# Fitting an antibody to an acidic, helical surface

How does an antibody grip a surface where carboxylates crowd against greasy side chains? Covering hydrophobic groups is generally rewarding, but stripping water from their charged neighbours is costly. That is the problem posed by this site on a nuclear pore complex subunit from unclassified Bacteroidota.

Target sequence: MDVLNLKGTDDTPTIVLNAEEKVFNISGRSLPEDAASFYNPVLTWLDDFATTQSGVAMKFEVKLEYFNTASSKLLLDIFSKLESINSNNGNSVNLEWYYEDDDEDMMEAGEEYSELVELNFTLKQY

Starting antibody Fv: VH: EVQLVESGGDLVKPGGSLKLSCAASRFPISKAQMSWVRQTPDKRLEWVATIIVFVDLFYYPDSVKGRFTISRDNAKNTLYLQMSSLRSEDTAMYYCARSFHGALHYWGQGTSVTVSS VL: DVVMTQTPLSLPVSLGDQASISCRSSQSLLNAKGENYLHWYLQKPGQSPKVLMYKASNRASGVSDRFSGSGSGTDFTLKISRVEAEDLGVYFCSQSRHPPYTFGAGTKLELK

Structure prediction before any mutation:
Amino acid sequence: MDVLNLKGTDDTPTIVLNAEEKVFNISGRSLPEDAASFYNPVLTWLDDFATTQSGVAMKFEVKLEYFNTASSKLLLDIFSKLESINSNNGNSVNLEWYYEDDDEDMMEAGEEYSELVELNFTLKQY
Amino acid sequence: EVQLVESGGDLVKPGGSLKLSCAASRFPISKAQMSWVRQTPDKRLEWVATIIVFVDLFYYPDSVKGRFTISRDNAKNTLYLQMSSLRSEDTAMYYCARSFHGALHYWGQGTSVTVSS
Amino acid sequence: DVVMTQTPLSLPVSLGDQASISCRSSQSLLNAKGENYLHWYLQKPGQSPKVLMYKASNRASGVSDRFSGSGSGTDFTLKISRVEAEDLGVYFCSQSRHPPYTFGAGTKLELK
């Protein structure tokens, strides 16, 4: 599988999806002007992973300082694809959702996402 | 402090319609899970609608599905409940509430709806 | 829908008594992380309900340590170590694990 490596900006997160090195993370700030266009390569990559990979124990890390409403919907789409990966081909997914010590809104968002999908969500304070 | 203020409760005839409002302050509803809960005259509580605003997911019990619609206006920081095809059993105090840690941590004072001939 | 059954429906007490209220659900309220999405509310006369406990055993902000919650899965208990006049009212349990949310019928805590 090709590596997806998007370098973050002030308004877009860093995204690294590398099946060979088993690195799966989204980090930084998510304020893209067009969230659907920004996240489409991620959704496509996960679709390709679901059809070509088997037996992978994926640790998927999400460490966002902030995300806008449009990103919220695309994150749910990403998590739904991870749910499908977790259910097929002997793959497993542990999603790690990071939040700062005093960021109750980010912690609550992780809780709410964890109730919307059938995934093992680990909420991690930093 | 978080505040929720409901309005729009009224006396309506069966088959009528009514739109309730809930003005929120001190938090953005665009990032919240919000609900409408009603308390019937026998004092039972019934959850009637939820919106997980940040992902636009909507949940209703069968008792109101197809008749009630939860919605919001993020710019006005206001939650709505559009009720149609009202029945006498819809008579209740209607509360707006915000979830935190899965529970309804913040409740308004309620607005009264009476459905009677 | 998940059915929530509270017992007793009426609980007469004297001030200073210990009180215990049971709530049972028709389905497990555990999530994948082992958290119970069972909550307790108190409604005093003429007021809106107020959260007391969330996720079975966590006290909401400003709630006296006289309140404690326990249980897991389908069987839950709220205890009040020493009943005070301010504790009188109707106690509701609810679940938020399985939409739609559902509530118990309530337990009225009242003086003998």

H: and L: mark the antibody's heavy and light chains, unprefixed residues belong to the target, and numbering runs sequentially along each chain. Every structure, gain, loss and tie described here is computed rather than measured. Each variant is compared with the baseline, the best design so far, and its mutations carry forward only if it wins.

## L:A32F and L:K33Q

In CDR-L1, L:Ala32 has no steady partner and L:Lys33 rests against Phe121. Would this variant be preferred over the baseline?

Prediction: Yes, it is expected to bind far better, and becomes the baseline.

L:Phe32 lies against Glu118 and Leu119, while L:Gln33 keeps Phe121 and hydrogen-bonds to the Leu119 backbone. Together they probably secure this target loop.

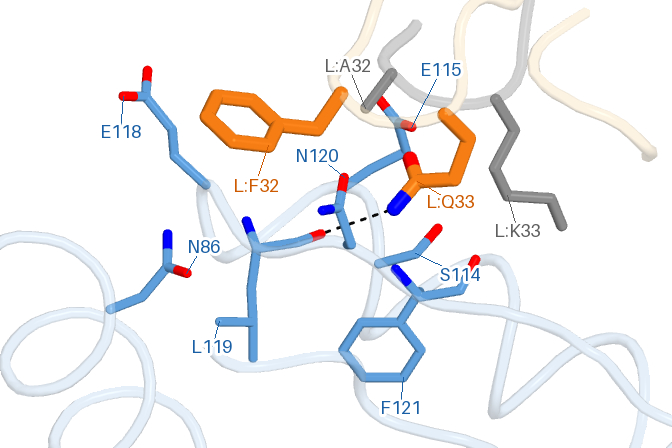
L:A32F and L:K33Q near Glu118, Leu119 and Phe121, with old side chains gray, new ones orange and target residues blue. These views use one predicted model apiece and draw its polar contacts as dashes; only those that persist from model to model count as bonds in the text.

## H:I52H and H:R98E

H:Ile52 in CDR-H2 grazes Glu112 and Leu116, and H:Arg98 in CDR-H3 forms a salt bridge with Glu108. Is this variant stronger, weaker or unchanged?

Prediction: A much weaker binder, as modelled.

No reliable pose emerges. Replacing a positive partner of Glu108 with another acid plausibly causes repulsion, though the histidine may also hurt.

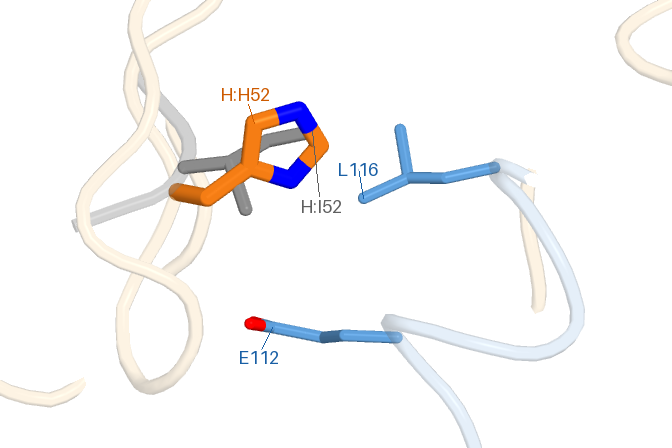
H:I52H beside Glu112 and Leu116.

## H:F54Y, H:D56G and H:F100W

H:Phe54 touches Glu112 and makes a backbone hydrogen bond with Ser72. H:Asp56 pairs with Lys73, and H:Phe100 covers Met107 and Glu108. What happens to complex formation?

Prediction: It is predicted to be strongly disfavoured.

The new contacts are uncertain, but glycine cannot keep the salt bridge, and the larger rings may fit poorly.

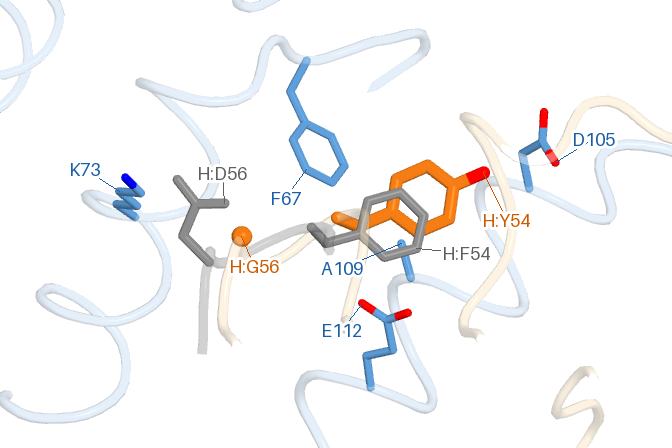
H:F54Y and H:D56G near Phe67, Lys73 and Glu112.

## H:Y59G, L:F32K and L:K55P

H:Tyr59 brushes Leu116, L:Phe32 covers Glu118 and Leu119, and L:Lys55 in CDR-L2 pairs with Glu111. Should we expect a boost in binding?

Prediction: No, expect a steep decline.

Without a dependable pose, the cause is open. Two aromatic rings and a salt-bridging lysine disappear together, and proline may distort its loop.

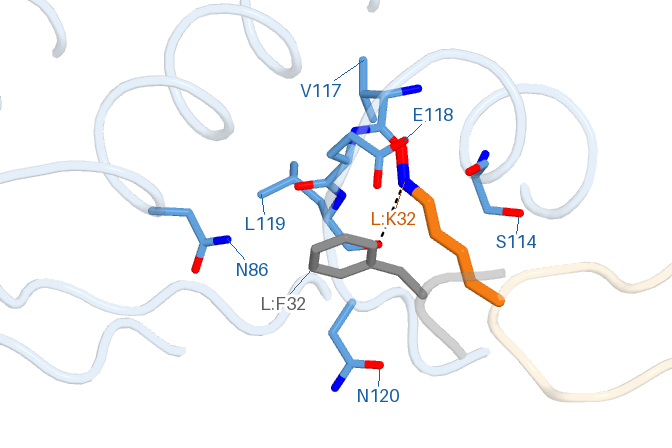
L:F32K beside Glu118, Leu119 and Asn120.

## L:F32V and L:Y37I

L:Phe32 sits on the target loop, while L:Tyr37 touches and hydrogen-bonds to Glu115. Would smaller, aliphatic side chains be preferred?

Prediction: No, computed binding is about the same.

L:Val32 still reaches Glu118 and Leu119. L:Ile37 loses Glu115 and CDR-H3 sheds contacts, but a new salt bridge from L:Arg97 to Glu118 may compensate.

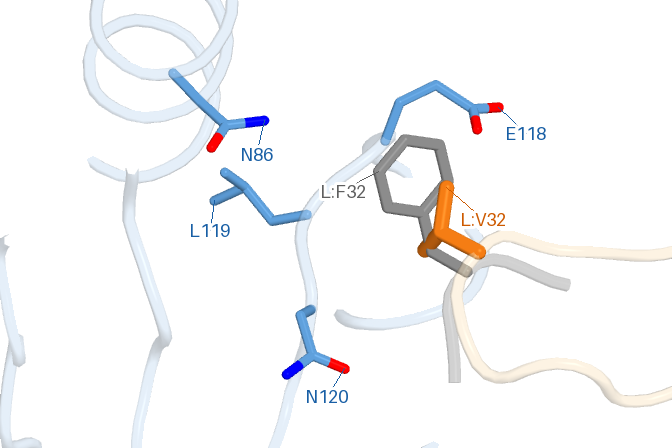
L:F32V beside Glu118 and Leu119.

## H:F100L and L:F32Y

H:Phe100 leans on Met107 and Glu108, and L:Phe32 on Glu118 and Leu119. Which bin fits: stronger, weaker or no change?

Prediction: No appreciable change is expected.

L:Tyr32 keeps the loop contacts, adds Asn120 and hydrogen-bonds to Asn86. H:Leu100 only skims Glu108, and H:His101 loses contacts, so gains and losses may cancel.

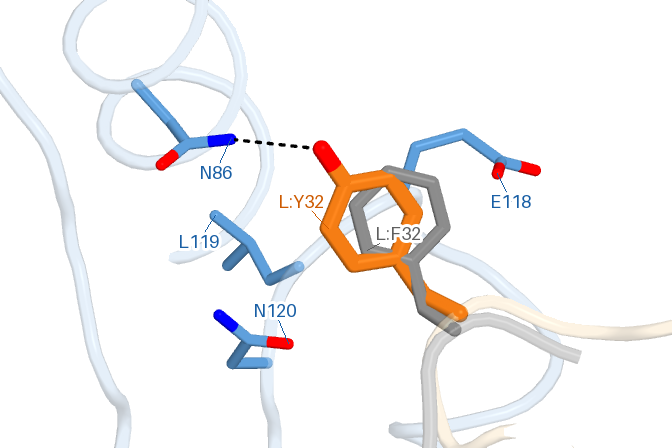
L:F32Y among Asn86, Glu118, Leu119 and Asn120.

## H:K31R and H:H101Y

H:Lys31 in CDR-H1 pairs with Asp105. H:His101 touches Met107 and holds Glu111 through hydrogen bonds, including a backbone one. How does complex formation respond?

Prediction: It is predicted to be disfavoured.

H:Arg31 merely brushes Tyr66, Asp105 and Glu112, while H:Tyr101 touches Glu111 without hydrogen bonding. Preserving charge or aromaticity apparently does not preserve polar geometry.

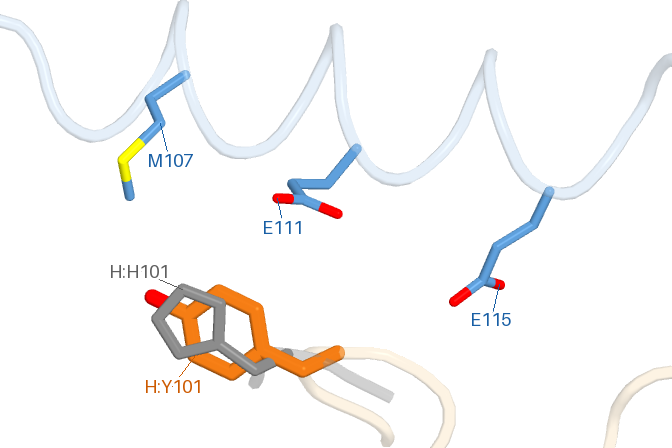
H:H101Y near Met107, Glu111 and Glu115.

## H:V55E and H:D56E

H:Val55 nestles among Ser72, Leu76 and Tyr113, beside the salt bridge from H:Asp56 to Lys73. Should two glutamates boost binding?

Prediction: No, expect a decline.

H:Glu55 retains only Leu76, and H:Glu56 has no steady partner. A carboxylate probably suits this largely hydrophobic patch poorly, and the longer acid next door misses Lys73.

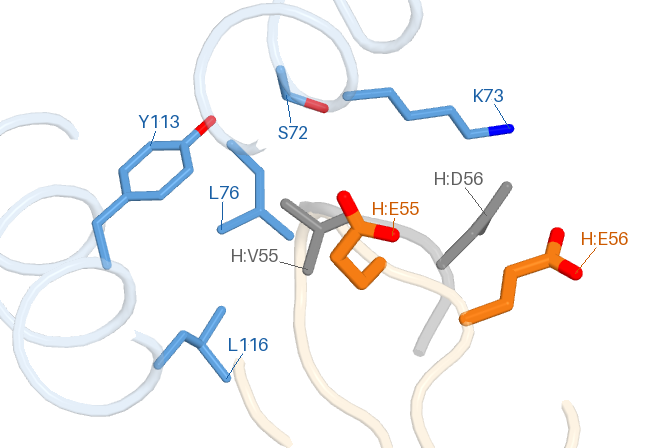
H:V55E and H:D56E near Lys73, Leu76 and Tyr113.

## H:H101R and L:Y37E

H:His101 hydrogen-bonds to Glu111, and L:Tyr37 to Glu115. Would this variant engage the target better?

Prediction: No, the baseline is predicted to bind better.

H:Arg101 gains a salt bridge to Glu111 but gives up the backbone hydrogen bond and Met107. L:Glu37 puts negative charge beside Glu115. Either could explain the loss.

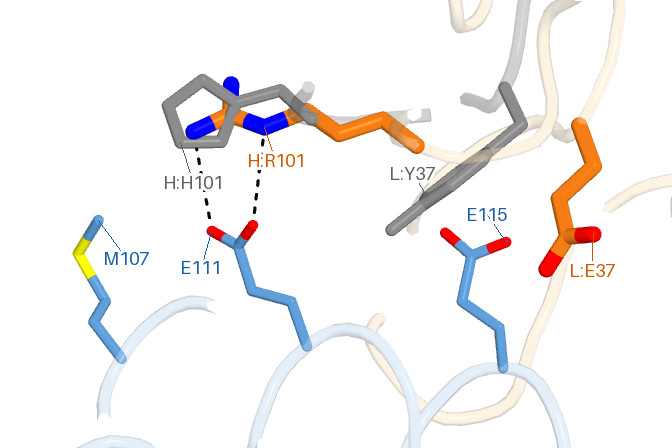
H:H101R and L:Y37E near Met107, Glu111 and Glu115.

## H:G102Y, L:N31S and L:F32P

H:Gly102 hardly reaches Glu111, L:Asn31 hydrogen-bonds to Glu115, and L:Phe32 covers Glu118 and Leu119. Stronger, weaker or unchanged?

Prediction: A weaker binder, as modelled.

H:Tyr102 meets Glu112 and Glu115, hydrogen-bonding to the former's backbone. However, L:Ser31 loses its hydrogen bond and L:Pro32 keeps only Leu119. These losses, with others along CDR-H3, seem to outweigh the gains.

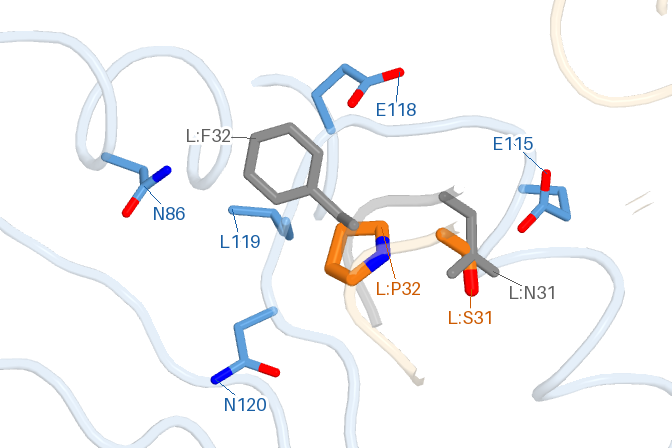
L:N31S and L:F32P near Glu115, Glu118 and Leu119.

## H:D56N, H:F100A and L:R97M

H:Asp56 pairs with Lys73, H:Phe100 covers Met107 and Glu108, and L:Arg97 in CDR-L3 grazes Glu115 and Glu118. What is the effect on complex formation?

Prediction: It is predicted to be strongly disfavoured.

There is no trustworthy pose to inspect. Lost charge pairing and reduced packing are plausible causes, but cannot be separated.

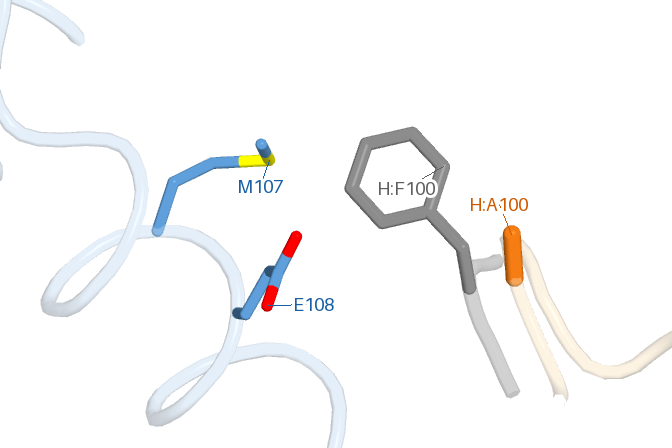
H:F100A beside Met107 and Glu108.

## H:Q33K

H:Gln33 in CDR-H1 makes only glancing contact with Glu112. Should lysine boost binding?

Prediction: Yes, a boost is expected, and this becomes the baseline.

H:Lys33 lies along Glu112 and forms salt bridges with it and Glu115. This mutation stands alone, so it earns the credit, probably by placing a flexible positive side chain between acids one helical turn apart.

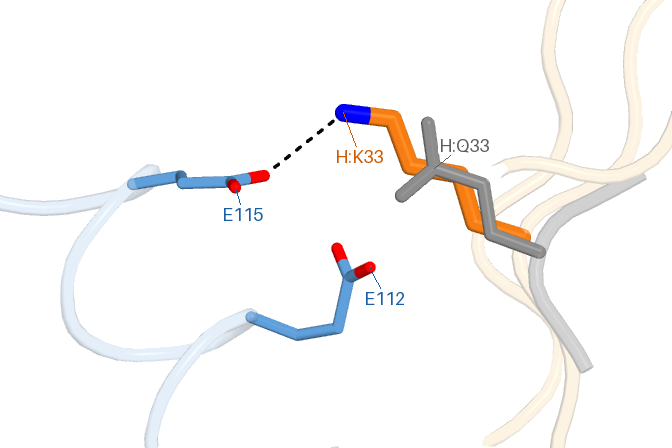
H:Q33K beside Glu112 and Glu115.

## H:K31I and L:R97S

In the new baseline, H:Lys31 pairs with Asp105 and L:Arg97 with Glu118. Would uncharged replacements be preferred?

Prediction: No, neither design is predicted to bind appreciably better.

H:Ile31 still touches Asp105, while L:Ser97 loses contact. Both salt bridges seem dispensable, perhaps because their attraction barely repays the cost of displacing water.

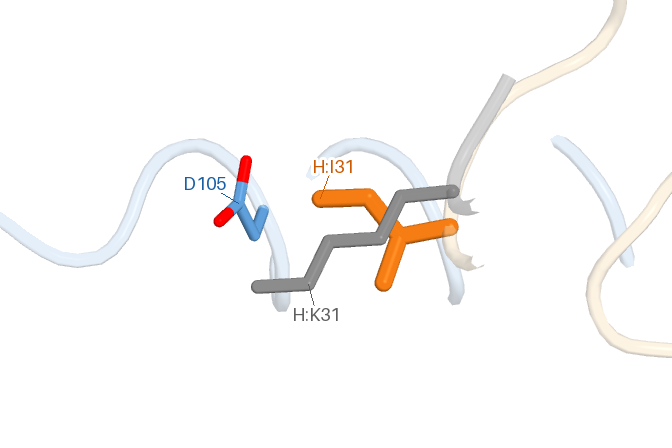
H:K31I beside Asp105.

## H:K31R, L:F32K and L:Y37L

H:Lys31 pairs with Asp105, L:Phe32 covers Glu118 and Leu119, and L:Tyr37 hydrogen-bonds to Glu115. Does this variant sort as stronger, weaker or unchanged?

Prediction: A much weaker binder is expected.

H:Arg31 shifts to Phe67 and its backbone, L:Leu37 loses Glu115, and L:Lys32 touches the loop without forming a salt bridge. Both variants containing L:F32K fare badly, hinting that this spot prefers an uncharged surface, though neither isolates the mutation.

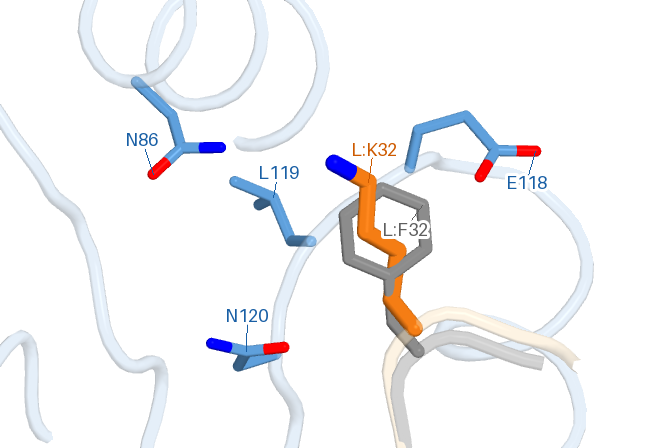
L:F32K near Asn86, Glu118 and Leu119.

## H:F54V, H:D56G and H:G102K

H:Phe54 now sits among Phe67, Ala109, Glu112 and Tyr113. H:Asp56 pairs with Lys73, and H:Gly102 skims Glu115. How does complex formation fare?

Prediction: It is predicted to be strongly disfavoured.

H:Val54 keeps those neighbours and H:Lys102 pairs with Glu115, but H:Gly56 releases Lys73, and H:Ile52 and H:Leu57 leave Leu116. The added salt bridge apparently cannot offset a rearranged CDR-H2.

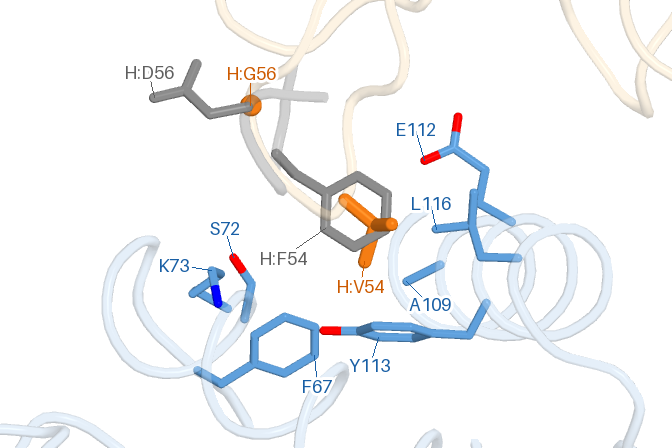
H:F54V and H:D56G near Phe67, Lys73 and Tyr113.

## H:A32R, H:V55L and H:A103S

Neither alanine has a steady target contact, while H:Val55 touches Ser72 and Tyr113. Should we expect tighter binding?

Prediction: Yes, a boost is predicted, making this the baseline.

H:Arg32 forms salt bridges with Asp105 and Glu108, and H:Leu55 adds Leu76 to valine's contacts. H:Ser103 has no steady partner. Charge pairing and fuller hydrophobic packing may both contribute.

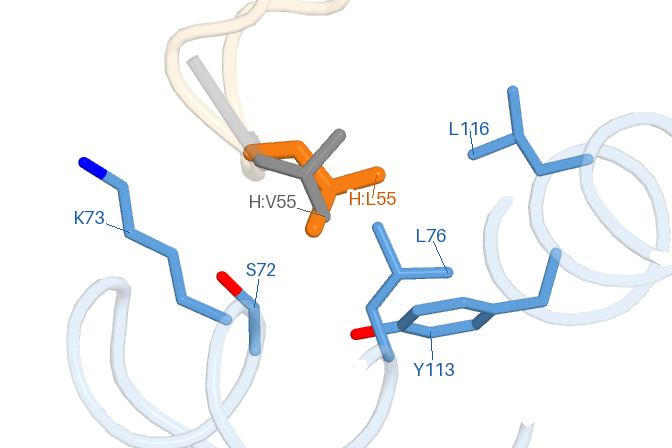
H:V55L among Ser72, Leu76 and Tyr113.

## H:F100E, H:G102L and L:Y37L

H:Phe100 covers Met107 and Glu108, H:Gly102 grazes Glu111 and Glu115, and L:Tyr37 hydrogen-bonds to Glu115. Would this variant be preferred over the baseline?

Prediction: Yes, it is expected to bind better, and its mutations are kept.

H:Leu102 spreads across Glu111, Glu112 and Glu115, whose methylene groups offer some nonpolar surface. L:Leu37 touches Glu115 without a hydrogen bond, and H:Glu100 sits against the like-charged Glu108. H:Arg32 and H:Lys33 each lose a salt bridge. New packing may outweigh these costs, but the contacts do not fully explain the gain.

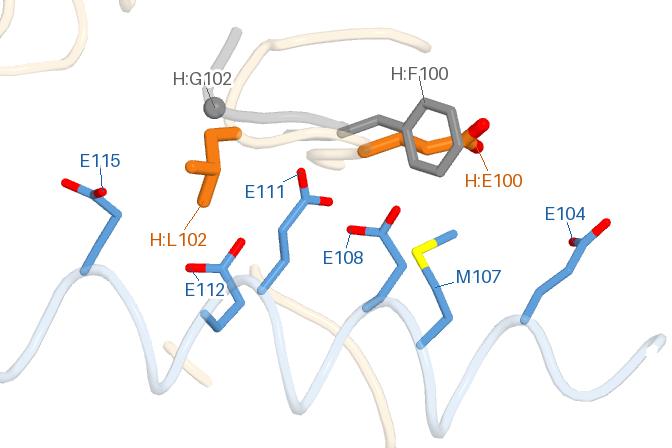
H:G102L and H:F100E near Glu108, Glu111, Glu112 and Glu115.

## What this target wants

That last variant is the best overall, with a confidently modelled interface and far better predicted binding than the start. It carries H:A32R, H:Q33K, H:V55L, H:F100E, H:G102L, H:A103S, L:A32F, L:K33Q and L:Y37L.

Final sequence: VH: EVQLVESGGDLVKPGGSLKLSCAASRFPISKRKMSWVRQTPDKRLEWVATIIVFLDLFYYPDSVKGRFTISRDNAKNTLYLQMSSLRSEDTAMYYCARSEHLSLHYWGQGTSVTVSS VL: DVVMTQTPLSLPVSLGDQASISCRSSQSLLNFQGENLLHWYLQKPGQSPKVLMYKASNRASGVSDRFSGSGSGTDFTLKISRVEAEDLGVYFCSQSRHPPYTFGAGTKLELK

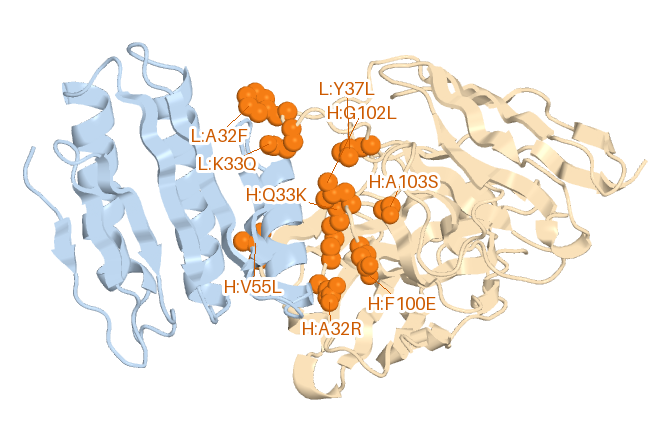
The final complex, with the target pale blue, the binder pale orange and side chains that differ from the start as orange spheres.

The predictions favour well-placed positive charges along the acidic helix: H:Arg32 at Asp105, H:Lys33 at Glu112 and L:Lys55 at Glu111. Only H:Q33K is tested alone, and the salt bridges from H:Lys31 and L:Arg97 appear optional.

They also favour nonpolar packing, with H:Phe54 and H:Leu55 around Tyr113, H:Ile52 on Leu116, H:Leu102 across the glutamates and L:Phe32 on the Leu119 loop, where valine and tyrosine appear tolerable. Polar residues complete the grip with hydrogen bonds, from H:His101 to Glu108 and Glu111, L:Asn31 to Glu115, and L:Gln33 to the loop's backbone.

They argue against acids replacing H:Val55, H:Arg98 or L:Tyr37, lysine or proline replacing L:Phe32, and larger residues replacing H:His101. Every variant that changes H:Asp56 also loses, although it ends up against Thr69 rather than Lys73. These warnings all come from combined mutations, and H:Glu100 shows that an added acid can be tolerated, so each charge is best judged by its neighbours.